Mutating a nanobody against a Gulbenkiania DUF4242 protein

The target is a DUF4242 domain-containing protein from Gulbenkiania.

Target sequence: MPLTLYVYFKLDETEPALIGSLADLTVAMQEDLAGSATCTRQALLRRRDDALTWMEIYEGIVDAEQFRSVLAEARSRYGLDRFGLIRHEEWFQPL

Starting nanobody, numbered sequentially rather than by an antibody scheme: QVQLQESGGGLVQAGGSLRLSCAASGNIDSNDLMGWYRQAPGKEREFVAAITSNGKPVYADSVKGRFTISRDNAKNTVYLQMNSLKPEDTAVYYCASGPLRYWGQGTQVTVSS

Predicted complex (target, then binder):
């Protein structure tokens, strides 16, 4: 039964150069995760009515604990754990 | 504490090349992201390129295919090879470390038409 992970957080509008770096680095990390086959789809979105609220989406996850470990390691490799973001995780399964 | 020293800037004709270097010293975390930002007169500072601790590069769209970032972990040095330079690349280029916690003093790149 595949799981879906939503990861959302809010950015500080006073750092435009940081925002650009985060988007590029997050997409690069997500491309690496696609190669690991631990999820079947990934995306980076922003809230339509609040451009400083972003969401990472990861679908087709079979093993939540394995994926959580893989994601944490990928974040470290891309320095994404160094930006002071407060990430909120929400796990979903099919009805 | 980390200190960053940029070098390699200068004046170059359009279509030319420059290579920037950023030497890092002090209490360096081997997992720290390193990168380059630039600021032209009257403009906001913008992202140029970054490289992860394991060597994965990331580029702004405006420089993809023309610039190459690399790092030498033994020397704690990051390089930015800038090819096919355009007048709009004219800016002060800053090296940054530890998601913008540490900045160099900047090096001027001027591209004449």
């Amino acid at each position: 039964m595949p799981l879906t992970l939503y990861v959302y957080f809010k950015l500080d509008e006073t750092e435009p150069a940081l925002i650009g770096s985060l988007a590029d680095l997050t997409v690069a990390m997500q491309e690496d995760l696609a190669g690991s086959a631990t999820c079947t789809r990934q995306a980076l979105l922003r809230r339509r009515d609040d451009a400083l609220t972003w969401m990472e989406i990861y679908e087709g996850i079979v093993d939540a604990e394995q994926f959580r470990s893989v994601l944490a390691e990928a974040r470290s490799r891309y320095g994404l754990d160094r930006f002071g973001l407060i990430r909120h995780e929400e796990w979903f399964q099919p009805l | 504490q980390v200190q960053l020293q940029e070098s390699g800037g200068g004046l170059v004709q359009a279509g030319g090349s420059l290579r920037l270097s950023c030497a890092a010293s002090g209490n360096i975390d081997s997992n720290d992201l390193m990168g380059w930002y630039r600021q032209a007169p009257g403009k906001e500072r913008e992202f140029v390129a970054a490289i992860t601790s394991n060597g994965k590069p990331v580029y702004a769209d405006s420089v993809k295919g023309r610039f190459t970032i690399s790092r030498d972990n033994a020397k704690n040095t990051v390089y930015l090879q800038m090819n096919s330079l355009k007048p709009e690349d004219t800016a002060v280029y800053y090296c940054a470390s530890g998601p913008l916690r540490y900045w160099g003093q900047g090096t001027q790149v001027t591209v004449s038409s």

All structures and binding outcomes here are computed predictions, not measurements.

1. Bearing D29A+D32Y+V58I, the binder is predicted to bind less strongly than the starting design, which remains the running best. In the start, the CDR1 aspartates D29 and D32 both form salt bridges with target R82, and V58 in CDR2 rests against target D24 and L25. The candidate has no reliable pose. Removing both acidic partners of R82 is a plausible cause, though V58I may contribute.

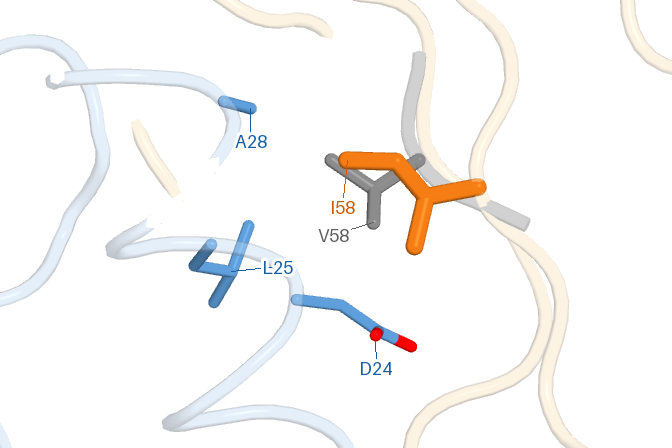
Close-up of V58I with target D24, L25 and A28, showing the old side chain in gray, the new one in orange and target residues in blue. Only one of the repeated predictions is pictured each time, with dashes for its possible hydrogen bonds; a bond that most other predictions lack is treated as absent in the text.

2. The complex with the K56Y variant is modelled as less tight than the running best. In CDR2, K56 forms a salt bridge with the target's D32 and lies against target Y78. Tyrosine offers a ring but no positive charge, and the candidate cannot be placed with confidence. This lone mutation suggests that the lysine's charge or flexible reach matters.

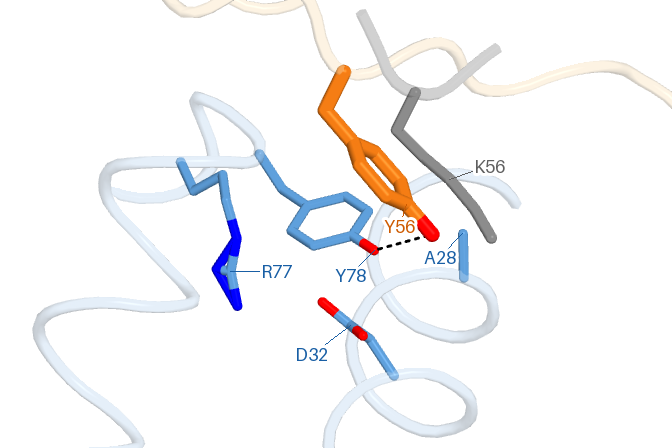
Close-up of K56Y with target A28, D32, R77 and Y78.

3. With S53K+N54G+V58I in place, the binder is expected to hold the target more loosely. CDR2 residues S53 and N54 only graze target R77, while V58 sits against target D24 and L25. The new pose is uncertain. A lysine near R77 could be repelled, glycine could loosen the loop, or isoleucine could crowd its site, and this candidate cannot separate these possibilities.

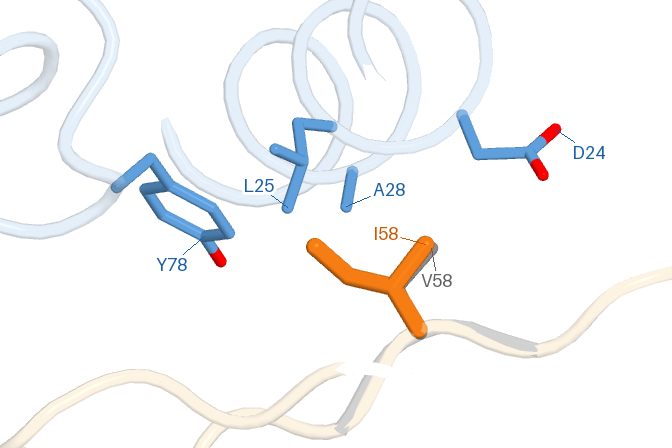
Close-up of V58I, laid onto the earlier design's pose, with target D24, L25, A28 and Y78.

4. For the binder carrying N31D+D32S, the predicted association is disfavored relative to the running best. In CDR1, N31 brushes target S76 and D32 pairs with target R82. The mutations move the negative charge one position along the loop, and no dependable pose results. An acid may need to be in exactly the right place to engage that arginine.

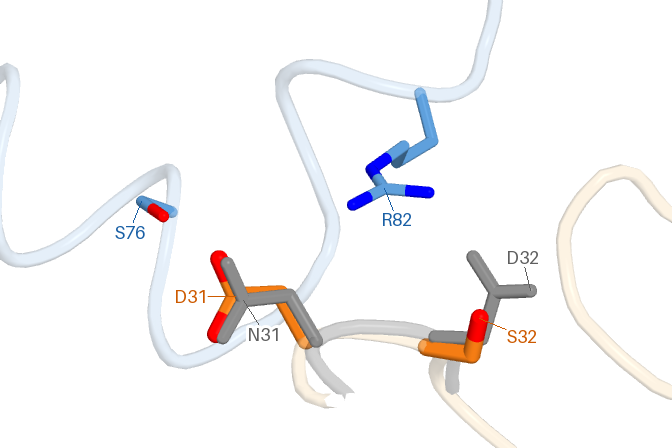
Close-up of N31D+D32S, laid onto the earlier design's pose, with target S76 and R82.

5. The D32P+K56E+L100V variant loses predicted affinity. Proline removes the binder's D32 bridge to target R82, glutamate puts an acid where K56 paired with the target's D32, and valine shortens the CDR3 residue that leans on target L18. The pose is unresolved. Disrupting two charge pairs is a likely explanation, so little can be learned about the valine.

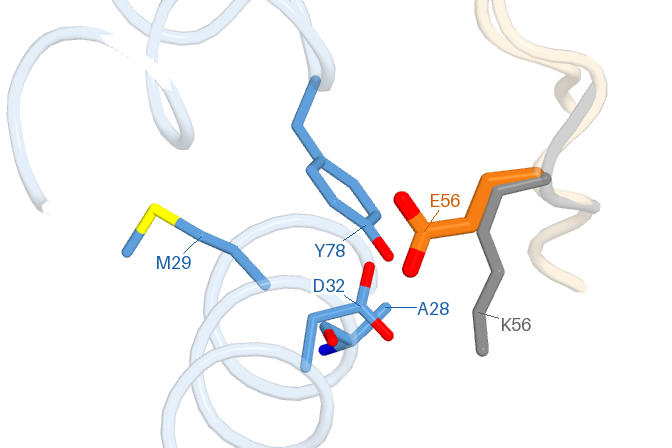
Close-up of K56E, laid onto the earlier design's pose, with target A28, M29, D32 and Y78.

6. Predicted affinity for L100G is greatly improved, and this candidate becomes the running best. The leucine in CDR3 rested on target L18, which glycine hardly reaches. Binder K56 also loses its packing against target Y78, and binder P99 moves off target R82. Lost contacts do not explain a gain. Glycine may permit a backbone shape that seats the loop better, with P99 now lying against target L25, G79 and F83.

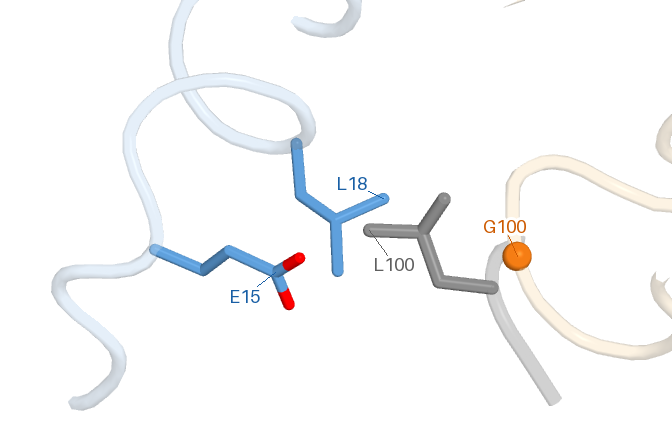
Close-up of L100G with target E15 and L18.

7. Bearing S30T+L33V+P99G, the binder is computed to bind less strongly than the running best. In CDR1, position 30 makes no lasting contact either way, and V33 keeps the leucine's contacts with target L25 and Y78 while adding G79. In CDR3, G99 gives up the proline's snug fit and only skims target L18, R82 and F83. Binder V58 also leaves target Y78. The thinner packing may account for the loss.

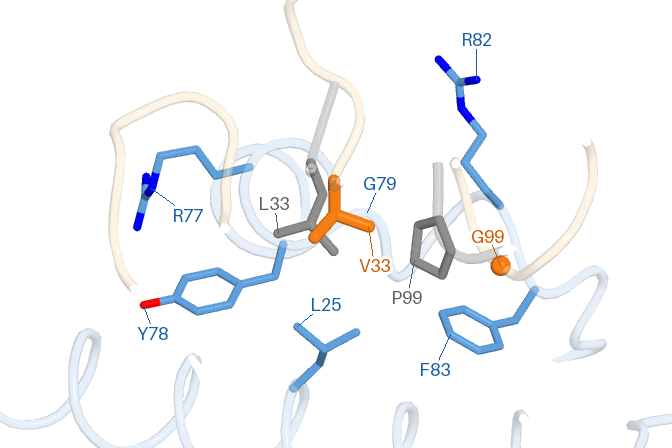
Close-up of L33V+P99G with target L25, R77, Y78, G79, R82 and F83.

8. The complex with the N31Q+G100L+R101S variant is predicted to be far less tight than the running best. Q31 loses the asparagine's faint contacts with target S76 and R77, and S101 removes a positive charge near target R82. The restored L100 hardly touches target L18, while binder P99 trades target G79 for R82. Undoing L100G is the leading suspect, given that mutation's large effect alone.

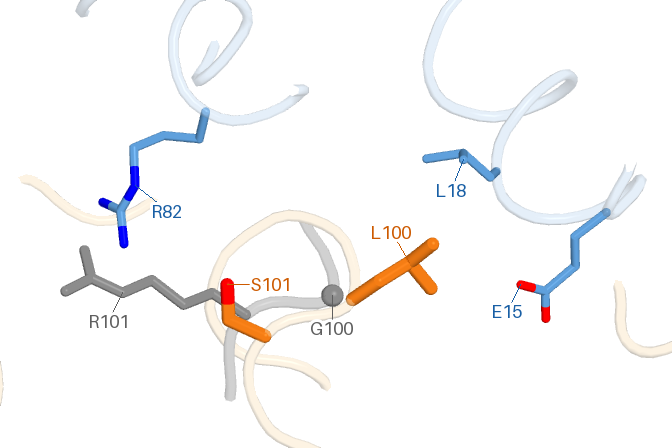
Close-up of G100L+R101S with target E15, L18 and R82.

9. With S30T+L33V in place, the binder is expected to bind about as before, and the running best stands. T30 makes no steady contact. V33 retains target Y78 and exchanges L25 for G79, which binder P99 lets go. The smaller hydrophobic side chain seems tolerated. Candidate 7 differs from this one only by P99G, which points to that mutation for its loss.

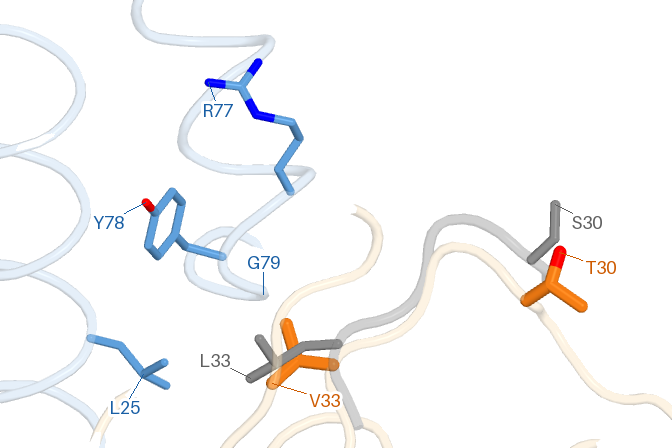
Close-up of S30T+L33V with target L25, R77, Y78 and G79.

10. For the binder carrying P99G+R101K, the modelled association is on par with the running best, and neither mutation is kept. G99 again replaces packing against target L25, G79 and F83 with glancing contacts. R101 sat close to the like-charged target R82, whereas K101 has no stable partner. Relief from that repulsion could offset the lost packing.

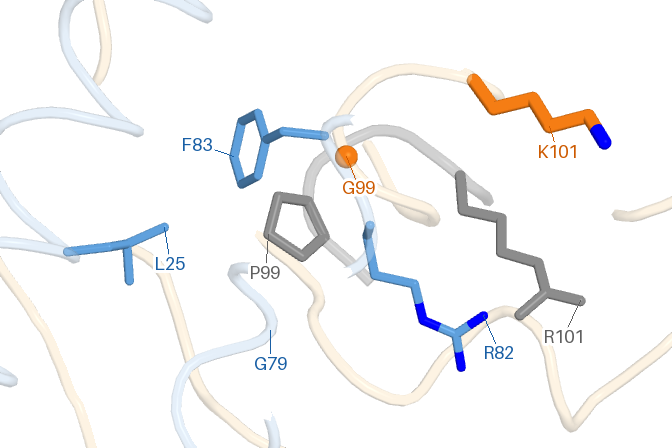
Close-up of P99G+R101K with target L25, G79, R82 and F83.

11. The D32L+T52S+G100S variant suffers a large loss of predicted affinity and has no trustworthy pose. Leucine cannot replace the salt bridge from binder D32 to target R82. Serine at 52 lacks the methyl group of the CDR2 threonine that lies against target R77 and Y78, and serine at 100 takes away glycine's backbone freedom. Any of these could be costly.

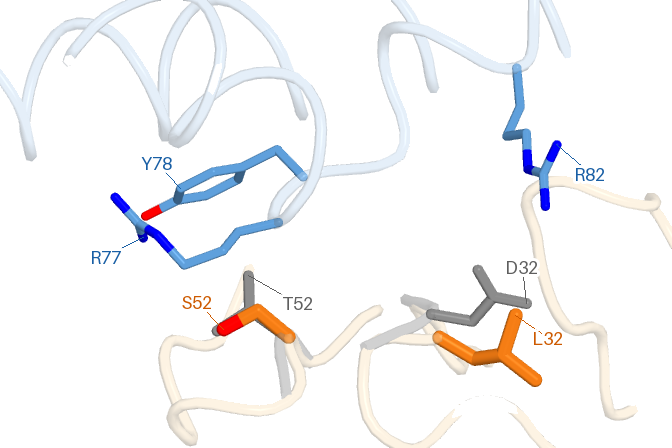
Close-up of D32L+T52S, laid onto the earlier design's pose, with target R77, Y78 and R82.

12. Predicted affinity for P99G alone is compromised. The proline ring fits against target L25, G79 and F83, while glycine makes only light contact with L18, R82 and F83. In this background the ring's packing or rigidity appears useful. The result also supports the idea that R101K compensated in candidate 10.

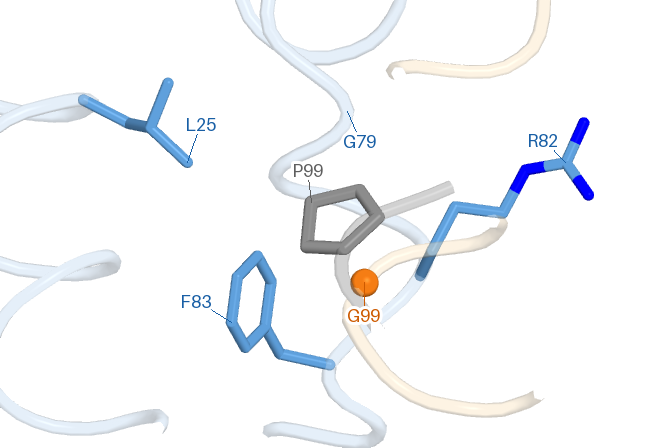
Close-up of P99G with target L25, G79, R82 and F83.

13. Bearing T52E+Y59S, the binder is predicted to bind much less strongly. In CDR2, T52 nestles against target R77 and Y78, and Y59 just brushes target D24. Glutamate might seem a natural partner for R77, but no convincing pose emerges. The site may need a compact side chain, or losing the ring at 59 may unsettle the binder.

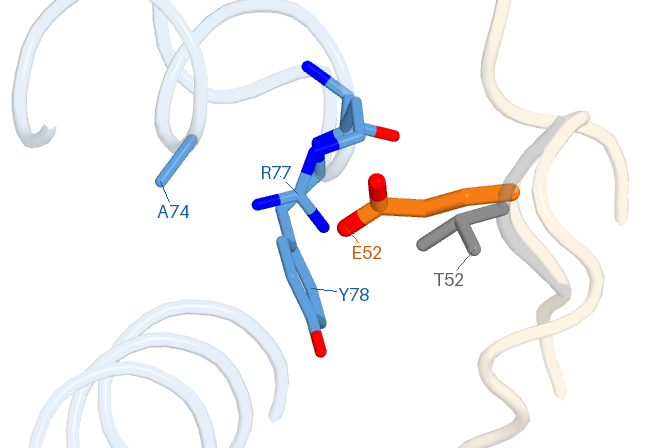
Close-up of T52E, laid onto the earlier design's pose, with target A74, R77 and Y78.

14. The complex with the V58N+G100D variant is modelled as far less tight than the running best, and its geometry is uncertain. Binder V58 fills a largely nonpolar site formed by target D24, L25, A28 and Y78, and G100 lies near target L18. Both mutations bring polar groups to hydrophobic surfaces, where shedding water is probably costly. Aspartate also constrains the backbone at 100.

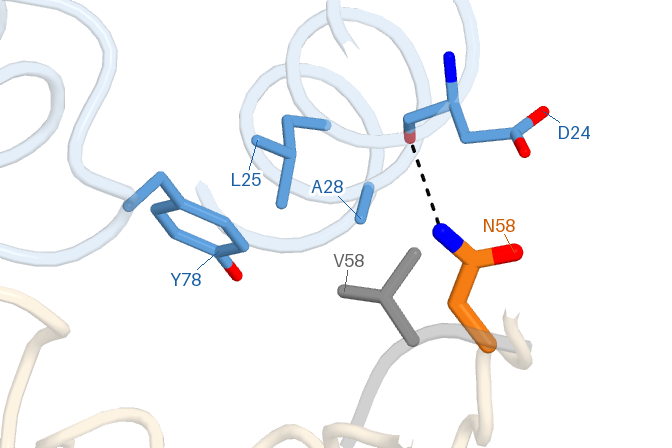
Close-up of V58N with target D24, L25, A28 and Y78.

15. With L33V+N54D in place, the binder is expected to bind more tightly, and both mutations join L100G in the running best. V33 contacts target Y78 and G79 instead of L25 and Y78, and binder P99 shifts from target G79 to R82. D54, like the asparagine, only grazes target R77. Because L33V was neutral alongside S30T, attraction between D54 and R77 is a reasonable guess, but no salt bridge appears and N54D is not tested alone.

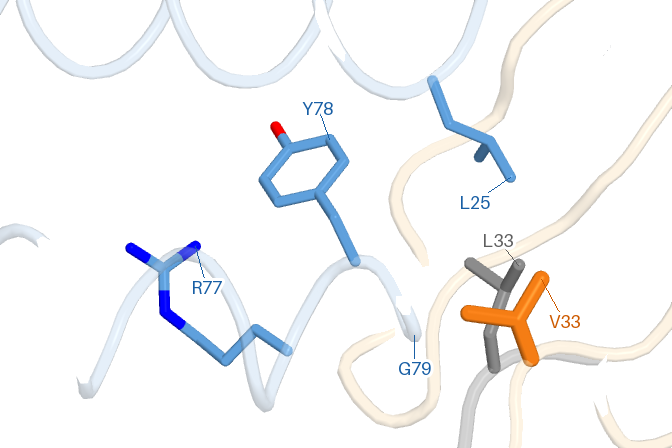
Close-up of L33V with target L25, R77, Y78 and G79.

16. For the binder carrying T52G+G98I+G100A, the predicted association is strongly disfavored relative to the running best. In CDR3, G98 only skimmed target R82, whereas I98 gains packing against F83, and A100 stays marginal to target L18. However, G52 gives up the threonine's hold on target R77 and Y78, and framework Y37 loses target L18. The new contact, and the easing of binder R101's closeness to target R82, apparently cannot repay these losses or a stiffer loop.

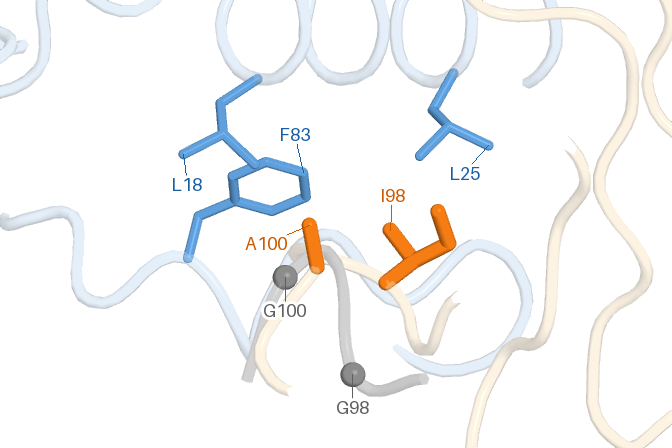
Close-up of G98I+G100A with target L18, L25 and F83.

17. The V33W+A50L variant shows a steep drop in computed affinity. Binder V33 sits against target Y78 and G79, and A50 in CDR2 lies at the edge of target L25. Both replacements are much larger, and the candidate finds no reliable pose. There may be too little room for the added bulk, however hydrophobic it is.

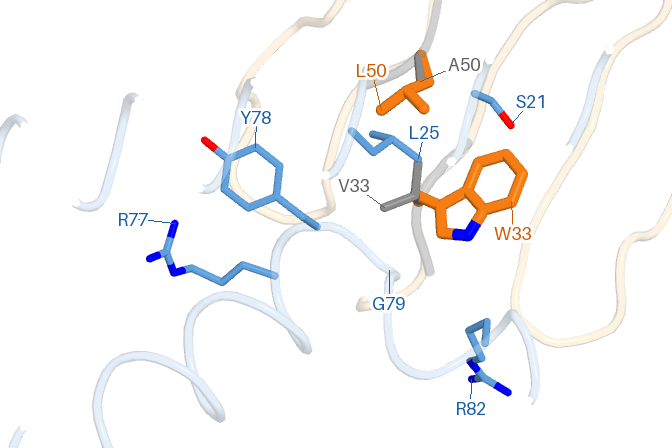
Close-up of V33W+A50L, laid onto the earlier design's pose, with target S21, L25, R77, Y78, G79 and R82.

18. Predicted affinity for R101T is essentially unaltered, so the running best keeps its arginine. Threonine removes the CDR3 positive charge near target R82 and makes no steady contact of its own. That repulsion seems to cost little here, so whatever R101K offered in candidate 10 may depend on its setting.

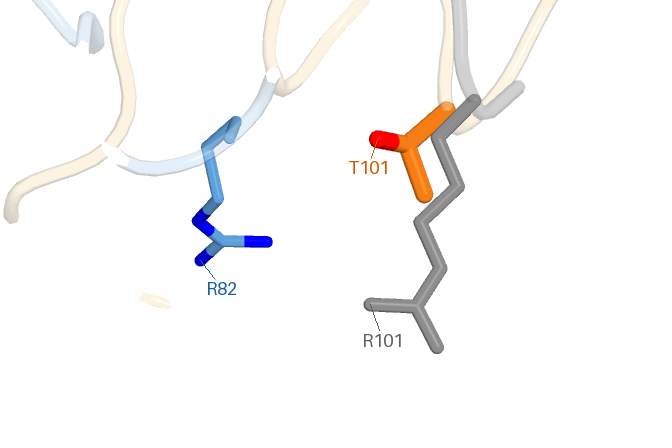
Close-up of R101T with target R82.

19. Bearing I28V+Y59I+P99G, the binder is predicted to bind more strongly and becomes the running best. Position 28 in CDR1 has no steady contact, and I59, like the tyrosine, only brushes target D24. G99 loosens the proline's contacts with target R82 and F83. Elsewhere, binder D32 adds packing against R82, framework F47 gains target G20, and binder R101 no longer sits close to R82. A small reseating may explain the gain, but no single mutation can be credited, and P99G alone was unfavorable in an earlier background.

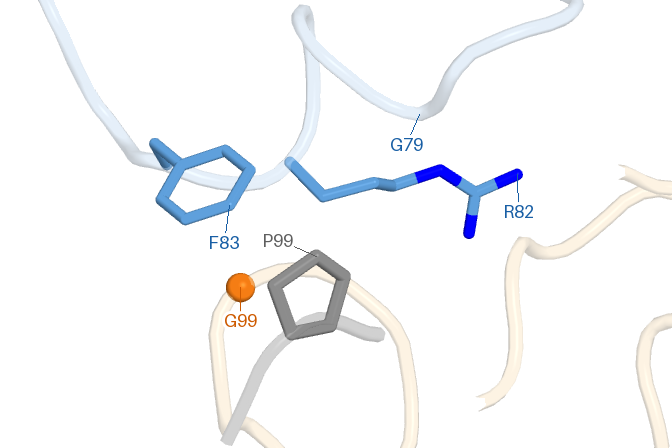
Close-up of P99G with target G79, R82 and F83.

The best design overall is candidate 19, which carries I28V+L33V+N54D+Y59I+P99G+L100G. It has a confidently modelled interface and is predicted to bind far more strongly than the start.

Final sequence: QVQLQESGGGLVQAGGSLRLSCAASGNVDSNDVMGWYRQAPGKEREFVAAITSDGKPVIADSVKGRFTISRDNAKNTVYLQMNSLKPEDTAVYYCASGGGRYWGQGTQVTVSS

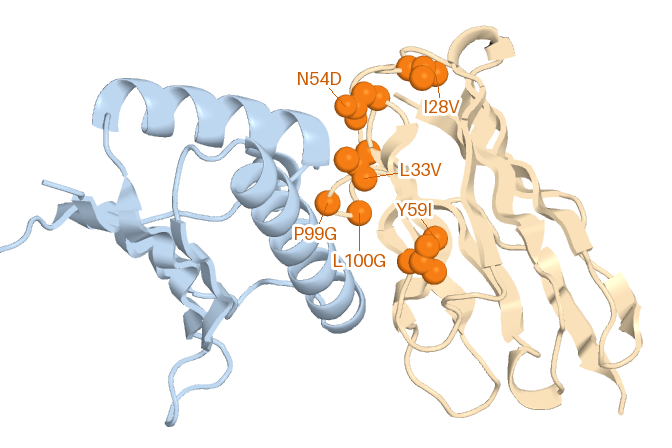
The whole final complex, with the target in pale blue, the binder in pale orange and side chains that differ from the start as orange spheres.

Against this mostly helical site, the predictions favor a binder that keeps its charge pairs: acids at 29 and 32 for target R82, and lysine at 56, which bridges to the target's D32 and both hydrogen-bonds to and lies against target Y78. Between them, they favor modest side chains, with V33 against target L25, Y78 and G79, T52 against R77 and Y78, and V58 against D24, L25 and A28. The framework supplies the rest. Binder Y37 covers target A17 and L18 and hydrogen-bonds to S21, F47 covers G20, S21 and D24, R45 meets A17, and W103 meets L18. These framework residues are never mutated, so their roles rest on the modelled structure alone.

In CDR3, the clearest predicted preference is for glycine at 100, while the choice between proline and glycine at 99 depends on the surrounding mutations. An acid at 54 near target R77 may help. The predictions disfavor candidates that break the salt bridges, replace T52 or V58, add bulk at 33 and 50, or restore a side chain at 100, although most of those changes are tested only in combination.